Refining a minibinder for a Laceyella phage tail assembly protein

Target sequence: MANKVKGQRSFVAGGQTYTVHFDFNALAELEEATGLTVPKISEQMQDTSRISIKFMRALAWAGLLKHHGLSLTEAGEVMSQGDMNEIFMAVGEAFATSMMTEEQIRELEAQKKTGQKKVAPPTEPMSGTGIK

Starting binder sequence: SLAEAEARLRRLERELDELQEESRRQPPADFSDPKRFDQAASAQAQAFRIQFRIQEVTGEIIRLKREIRRLRRR

Here is the predicted structure of the unmutated complex.
Amino acid sequence: MANKVKGQRSFVAGGQTYTVHFDFNALAELEEATGLTVPKISEQMQDTSRISIKFMRALAWAGLLKHHGLSLTEAGEVMSQGDMNEIFMAVGEAFATSMMTEEQIRELEAQKKTGQKKVAPPTEPMSGTGIK
Amino acid sequence: SLAEAEARLRRLERELDELQEESRRQPPADFSDPKRFDQAASAQAQAFRIQFRIQEVTGEIIRLKREIRRLRRR
Repeated sequence: MANKVKGQRSFVAGGQTYTVHFDFNALAELEEATGLTVPKISEQMQDTSRISIKFMRALAWAGLLKHHGLSLTEAGEVMSQGDMNEIFMAVGEAFATSMMTEEQIRELEAQKKTGQKKVAPPTEPMSGTGIK
Repeated sequence: SLAEAEARLRRLERELDELQEESRRQPPADFSDPKRFDQAASAQAQAFRIQFRIQEVTGEIIRLKREIRRLRRR
């Protein structure tokens, strides 16, 4: 499945699969709905004192626009039908990867495979050995 | 120097591994209990911070690999 696509992730709620996708329009709509620029939205996401149900619904709503076209109210209903942790893992990953280049995404995926092994590091500089 | 760049790269790669593991272990945010909302908000903000740090570290790794390649080809 394409869960490595830039700015896209999926979750299940109420037996349905939803695609979270922060394309350019979704980000613009999120800026309009929050009154904040994308960098300020990122800051608010990381600030415990500014996490609110209203803000979280706006994030999910914007992420559901491209593939599902939901209203703000409908997005809230989807959130109620699903696992909030799964939903906001998808939202957070999609939002963060929407800011990444394709090269960064490929590097992240390469490092995920290495990190999951948790083996002793090789004695050689692995990033330099295969490069000419 | 090349040795310094390679050592920094290894540190960043370890940090990325740790961040990805931390992301998998992130405790669930429970927004269903109003008395525990601050705990849920804190857990959620931390989950977001991990994702943004992953993005930042990945970018630094890319830039550093390019620098090492350049230093080796000088």

The target is a phage tail assembly protein from Laceyella, or possibly one domain of it. The site is mostly helical, with nonpolar residues such as I51, I53, M56 and F88 and a more polar stretch from E103 to K112. The 74-residue binder meets it mainly through its second helix, with help from its first helix and the connecting loop. Every structure and binding effect here is computed, and none is measured. Each variant is made from the running best and compared with it, and replacements are always in the binder.

Q: What does F31L+R66I do? Binder loop residue F31 rests on target I51, I53 and M84, while R66 forms a salt bridge with target E103.

A: It is predicted to diminish binding greatly, and no reliable pose emerges. Leucine offers less surface than the ring and isoleucine cannot pair with a charge, so either could be responsible.

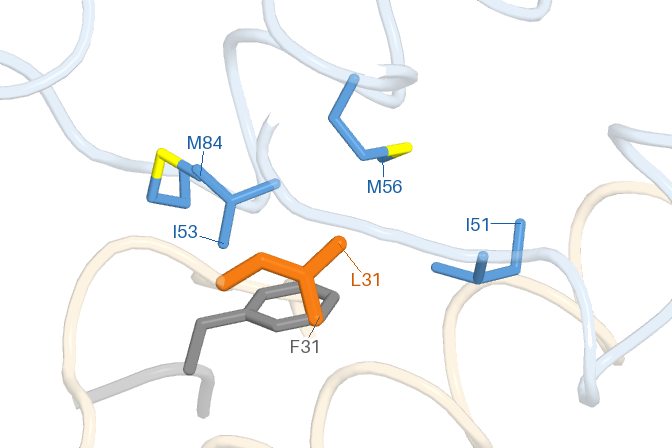
F31L laid onto the earlier pose near target I51, I53, M56 and M84, with the old side chain gray, the new one orange and target residues blue. In every panel, a dashed line is a polar contact in that particular model; the text counts only contacts that most of the models share.

Q: How does Q20R+I62F fare? Q20, in the first helix, touches target K112, and I62, in the second, lies against target E103, Q104 and E107.

A: The pair is predicted to be strongly deleterious, leaving the binder's placement uncertain. Arginine may repel target K112, or phenylalanine may be too bulky.

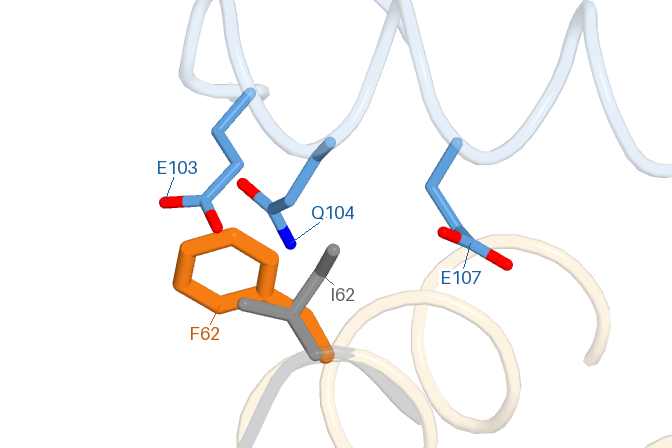
I62F laid onto the earlier pose beside target E103, Q104 and E107.

Q: What about A45L, where the second helix sets a methyl group against target Q46 and T48?

A: It is predicted to destabilize the complex severely. No pose is trustworthy, and a plausible reading is that the helix passes too close to the target here to fit leucine.

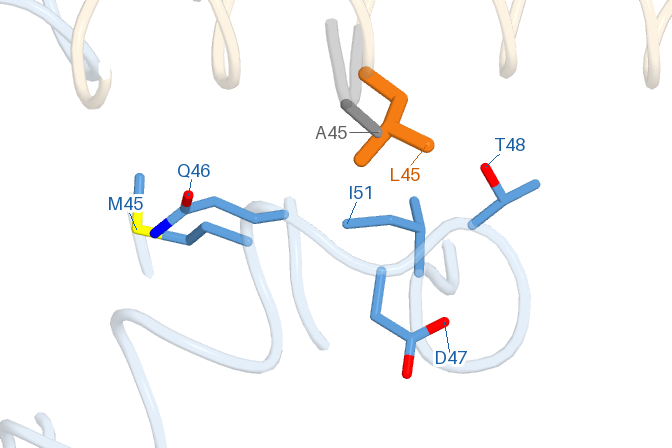
A45L with target M45, Q46, D47, T48 and I51.

Q: What follows from I62V, which shortens the side chain facing target E103, Q104 and E107?

A: This is predicted to boost binding and becomes the running best. V62 keeps the same partners, and binder Q20 loses target K112, so the contacts do not explain the gain. The smaller group may simply sit more easily on this polar surface.

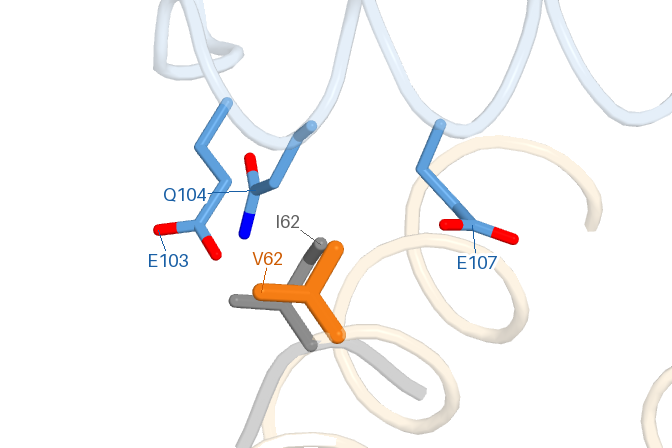
I62V against target E103, Q104 and E107.

Q: How does F37L+A45G+Q51L+F52Y compare? Along the second helix, F37 touches target I51, S52 and I53; A45, target Q46 and T48; Q51, target G92 and E93; and F52, target S42, M45, Q46, F95 and A96.

A: The variant is predicted to be highly deleterious. L37 has no lasting contact, G45 only grazes the target, L51 keeps the same partners and Y52 loses target S42. Thinner packing, glycine's tendency to loosen a helix or the added hydroxyl could each contribute.

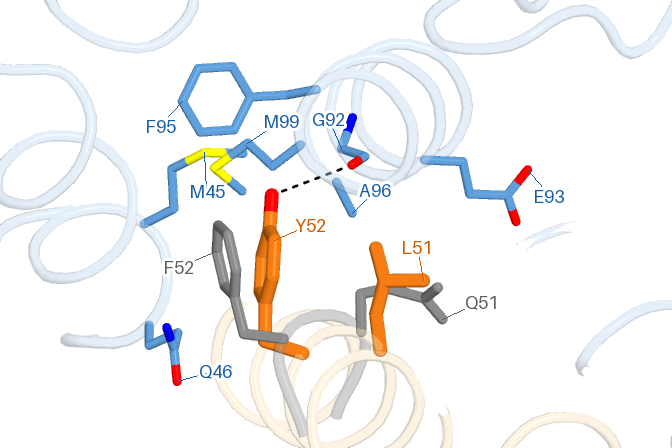
F52Y and Q51L with target M45, Q46, G92, E93, F95 and A96.

Q: What is the effect of F48R+K65R? Midway along the second helix, F48 nestles among target M45, I51, M56, L59, F88 and G92. Farther on, K65 forms a salt bridge with target E107.

A: The pair is predicted to diminish binding sharply, with no dependable pose. K65R preserves the charge, so the likelier culprit is arginine in place of a ring that fills a nonpolar pocket.

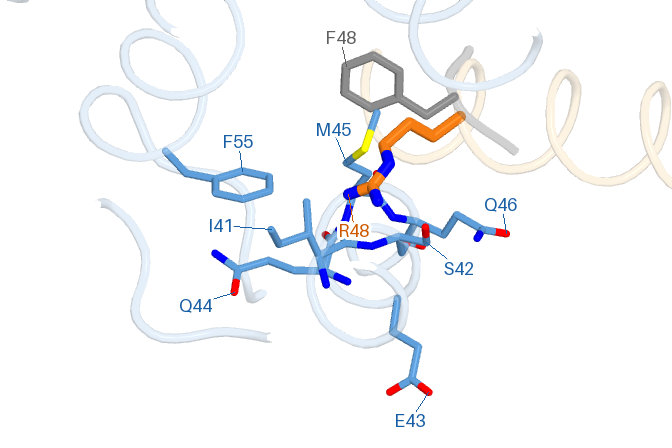
F48R laid onto the earlier pose near target S42, M45, Q46 and F55.

Q: And F48V+R49Y+F52V+G59K? F48 and F52 flank target M45, R49 hydrogen-bonds to target T48 and the backbone of target Q46, and G59 grazes target Q104.

A: Together they are predicted to destabilize the complex greatly, and the model finds no convincing arrangement. Shrinking both rings probably leaves hollows, though the loss of arginine or the added lysine may also matter.

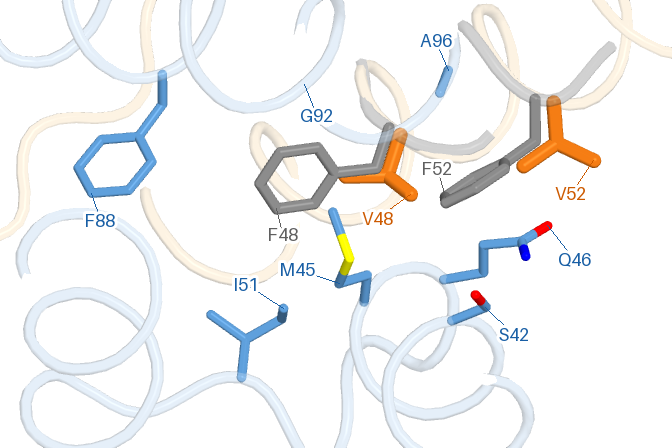
F48V and F52V laid onto the earlier pose near target M45, Q46, I51, F88 and A96.

Q: What happens with A45V, at the alanine facing target Q46 and T48?

A: It is predicted to be very deleterious. The binder shifts, placing V45 on target M89, and binder E13 loses its hydrogen bond to target Q111. As with leucine, the original spot seems too tight for a branched side chain.

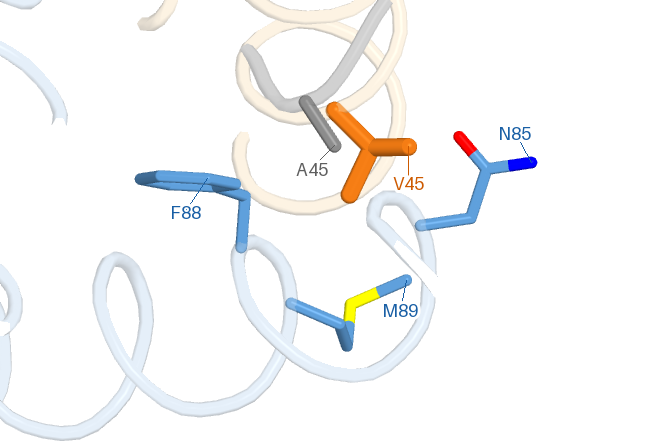
A45V near target N85, F88 and M89, with the old binder laid onto the new pose.

Q: How does F52L do, replacing the ring that contacts target S42, M45, Q46, F95 and A96?

A: This replacement is predicted to diminish binding drastically. The binder docks differently, with L52 on target I53. Leucine is also nonpolar, so the ring's size and flat shape are probably what this patch needs.

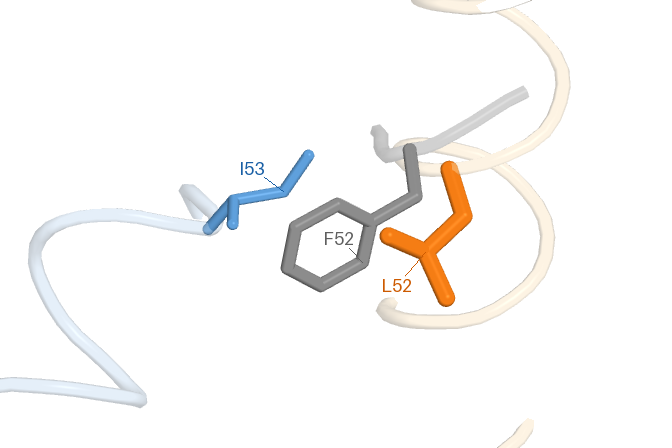
F52L beside target I53, with the old binder laid onto the new pose.

Q: What comes of Q44L, at a second-helix glutamine lying on target M56 and F88?

A: In this design it is predicted to destabilize the complex substantially. L44 keeps both partners and adds target M45 and I51, but the binder's pose changes. These neighbors should suit leucine, so its own contacts do not account for the loss.

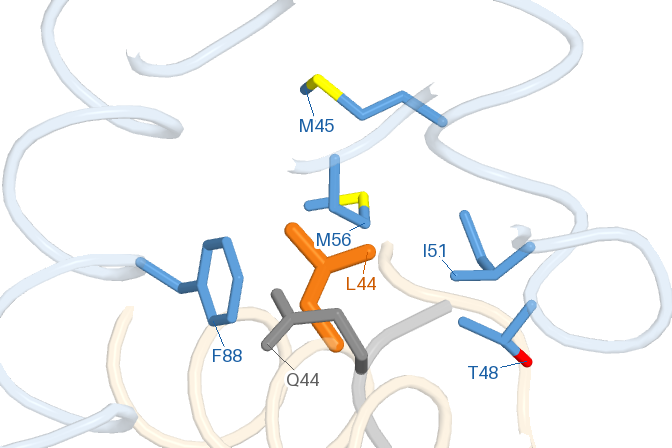
Q44L with target M45, T48, I51, M56 and F88.

Q: What does F31L+Q44W bring? F31 now touches target I51, I53, M56 and M84, and Q44 contacts target M56 and F88.

A: The combination is predicted to be severely deleterious and yields no credible pose. Tryptophan may crowd the interface while leucine underfills the loop's contact, but the effects cannot be separated.

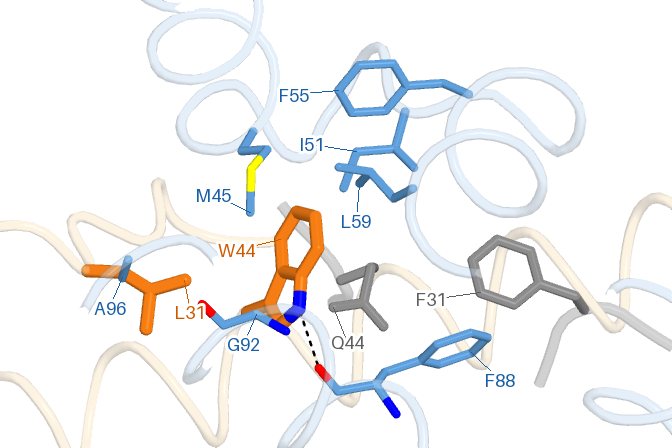
Q44W and F31L with target M45, I51, F55, L59 and F88.

Q: How about F31W+F52L, changing the loop ring by target I53 and M84 and the helix ring by target M45 and F95?

A: This is predicted to diminish binding heavily. In an altered pose, W31 meets target M45 and G92, and L52 again lands on target I53. F52L causes a similar upset alone, so little can be inferred about tryptophan.

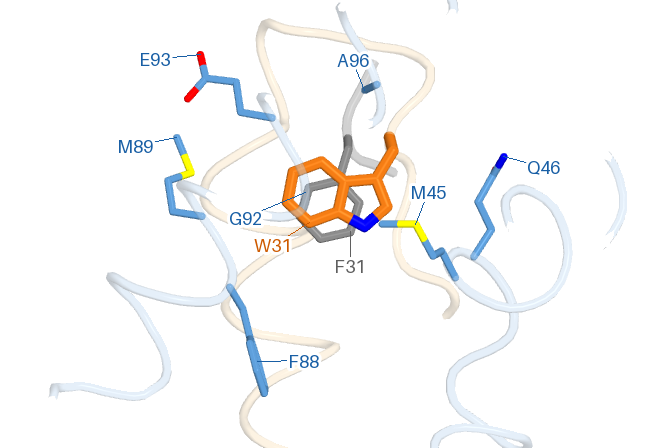
F31W near target M45, F88, M89 and G92, with the old binder laid onto the new pose.

Q: What is the result of Q20F+P28K+A41L+Q55K? Q20 brushes target L108 and K112, and loop residue P28 touches target N85. In the second helix, A41 meets target I51 and Q55 meets target M100.

A: The set is predicted to stabilize the complex and is carried forward as the running best. F20 covers target L108, Q111 and K112, K28 stays on target N85, L41 touches target S52, and K55 lies along target A96, M99 and M100. The ring and lysine's long hydrocarbon stem plausibly bury more surface, though this variant cannot assign credit.

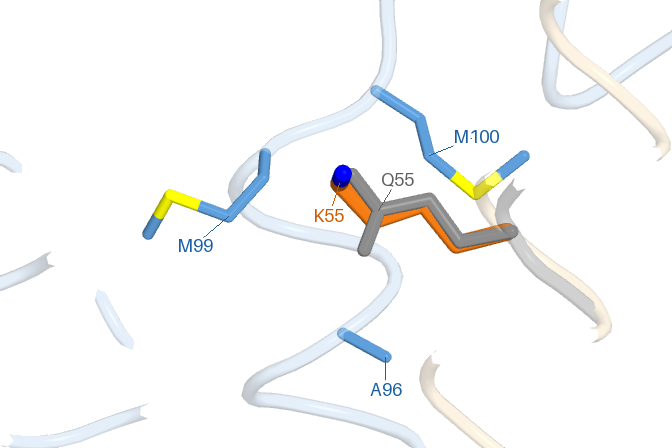
Q55K against target A96, M99 and M100.

Q: Where does F20V+F31L+S42T+Q51R lead? F20 covers target L108, Q111 and K112, and F31 contacts target I53, M56 and M84. Binder S42 grazes target T48, while Q51 skims target M89, G92, E93 and A96.

A: It is predicted to be strongly deleterious. T42 settles on target T48 and R51 forms a salt bridge with target E93, but V20 retains only target K112 and L31 only target M84. The lost packing may outweigh the new charge pair.

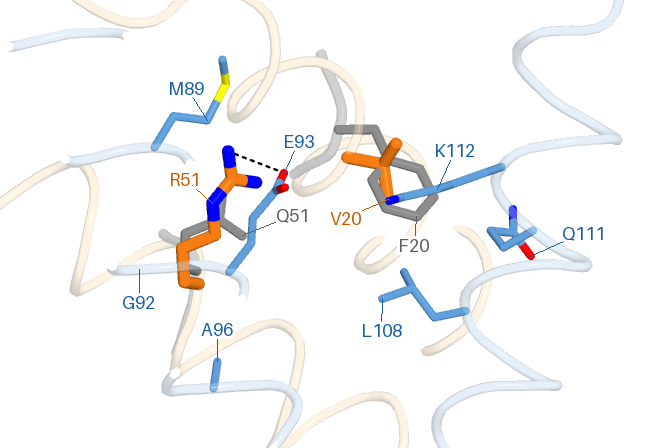
Q51R and F20V with target G92, E93, L108, Q111 and K112.

Q: What does G59A do at the second-helix glycine that just reaches target Q104?

A: It is predicted to be neutral and is not kept. A59 also makes only glancing contact with target Q104, suggesting that a methyl fits here but buries little.

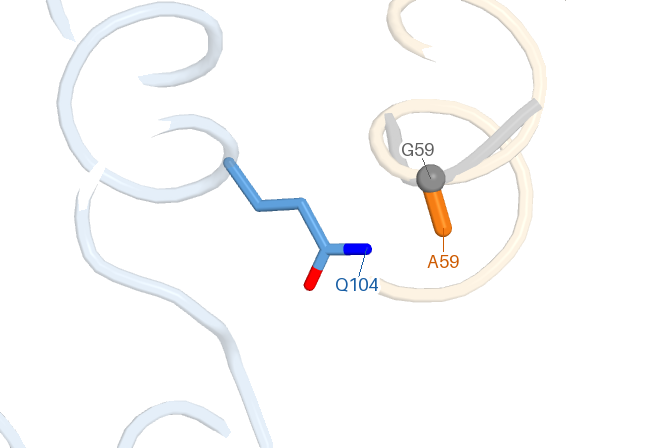
G59A next to target Q104.

Q: What about F20Q, which restores glutamine where the ring covers target L108, Q111 and K112?

A: The reversal is predicted to diminish binding, so F20 stays. Q20 holds only target K112, although binder L16 and I54 pick up target L108. This isolates a contribution from F20, probably through its broader nonpolar surface.

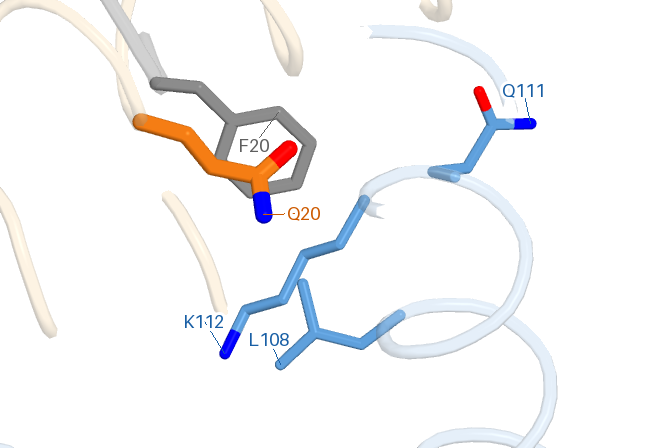
F20Q with target L108, Q111 and K112.

Q: How does F37E+S42H fare, given that F37 now touches only target I53 and binder S42 grazes target T48?

A: The pair is predicted to leave binding about the same and is set aside. E37 still lies on target I53, and H42 rests on target T48. Both positions may be exposed enough to tolerate polar groups, unless their effects cancel.

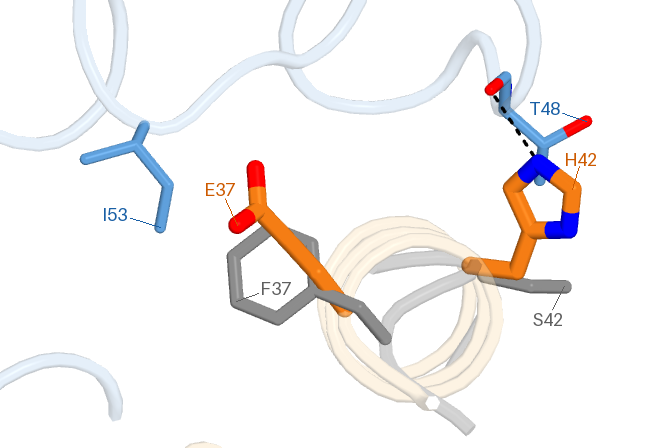
F37E and S42H with target T48 and I53.

Q: What follows from Q44L+Q51L? Binder Q44 now contacts target I51, M56 and F88, and Q51 skims target M89, G92, E93 and A96.

A: This pair is predicted to be beneficial and becomes the running best. L44 adds target M89, L51 sits more firmly on target G92, E93 and A96, and binder F31 gains target F88. Replacing amides with hydrocarbon plausibly improves nonpolar burial. Yet Q44L alone fared poorly earlier, so its effect seems to depend on L51 or on the replacements adopted since.

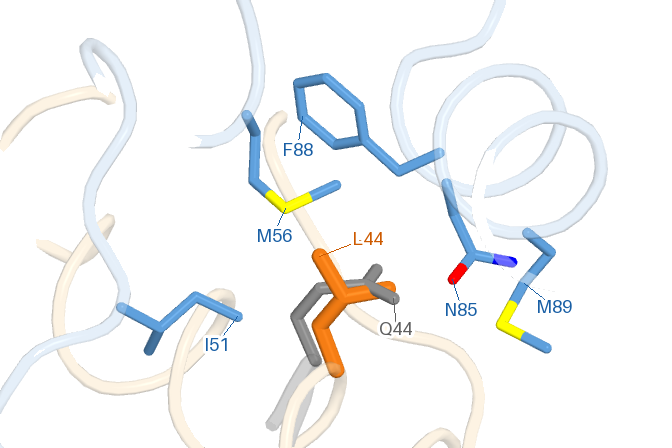
Q44L among target I51, M56, N85, F88 and M89.

Q: What is the effect of F20L, at the ring lying across target L108, Q111 and K112?

A: It is predicted to be neutral, and F20 is retained. L20 keeps target Q111 and K112, while binder L16 takes up target L108 and binder D17 hydrogen-bonds to target Q111. A sizable nonpolar side chain appears sufficient here, aromatic or not.

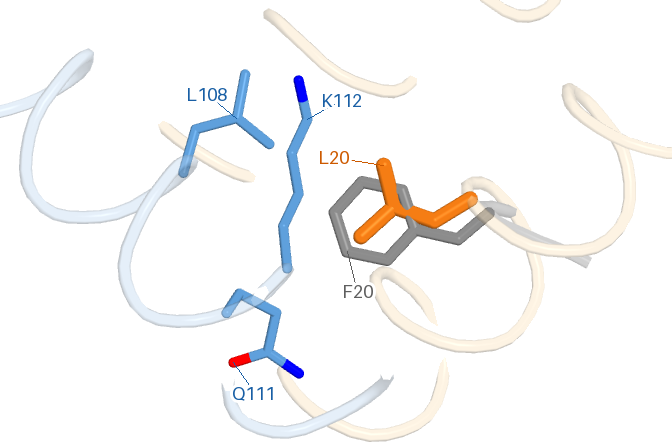
F20L with target L108, Q111 and K112.

The overall best carries Q20F+P28K+A41L+Q44L+Q51L+Q55K+I62V. It has a confidently modelled interface and is predicted to bind far better than the starting design.

Final binder sequence: SLAEAEARLRRLERELDELFEESRRQPKADFSDPKRFDQALSALAQAFRILFRIKEVTGEIVRLKREIRRLRRR

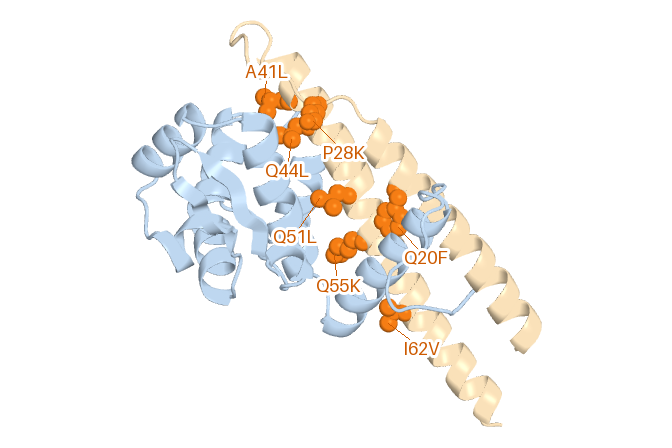
The whole final complex, with the target pale blue, the binder pale orange and side chains that differ from the start as orange spheres.

For this target, the predictions favor a nonpolar core built around binder F48, in the pocket of target M45, M56 and F88, and binder F52, against target F95 and A96. The evidence is direct for F52, whereas F48 is only changed alongside other residues. The same caution applies to F31, near target I53 and M84, although every variant replacing it is predicted to bind far worse. Binder position 45 favors alanine, and the leucines at 44 and 51 are favored as a pair in the later design.

Beyond the core, the predictions favor phenylalanine or leucine at binder position 20 and valine over isoleucine at 62. Binder K28, L41 and K55 belong to a favorable set but are not tested singly. In the final model, binder K65 forms a salt bridge with target E107, binder R66 and R69 with target E103, and binder D17 with target K118, which suggests keeping those charges. Binder positions 37, 42 and 59 appear to allow some variation. The changes to avoid are branched side chains at 45, smaller replacements for the core rings and, most likely, a charge in the pocket that F48 fills.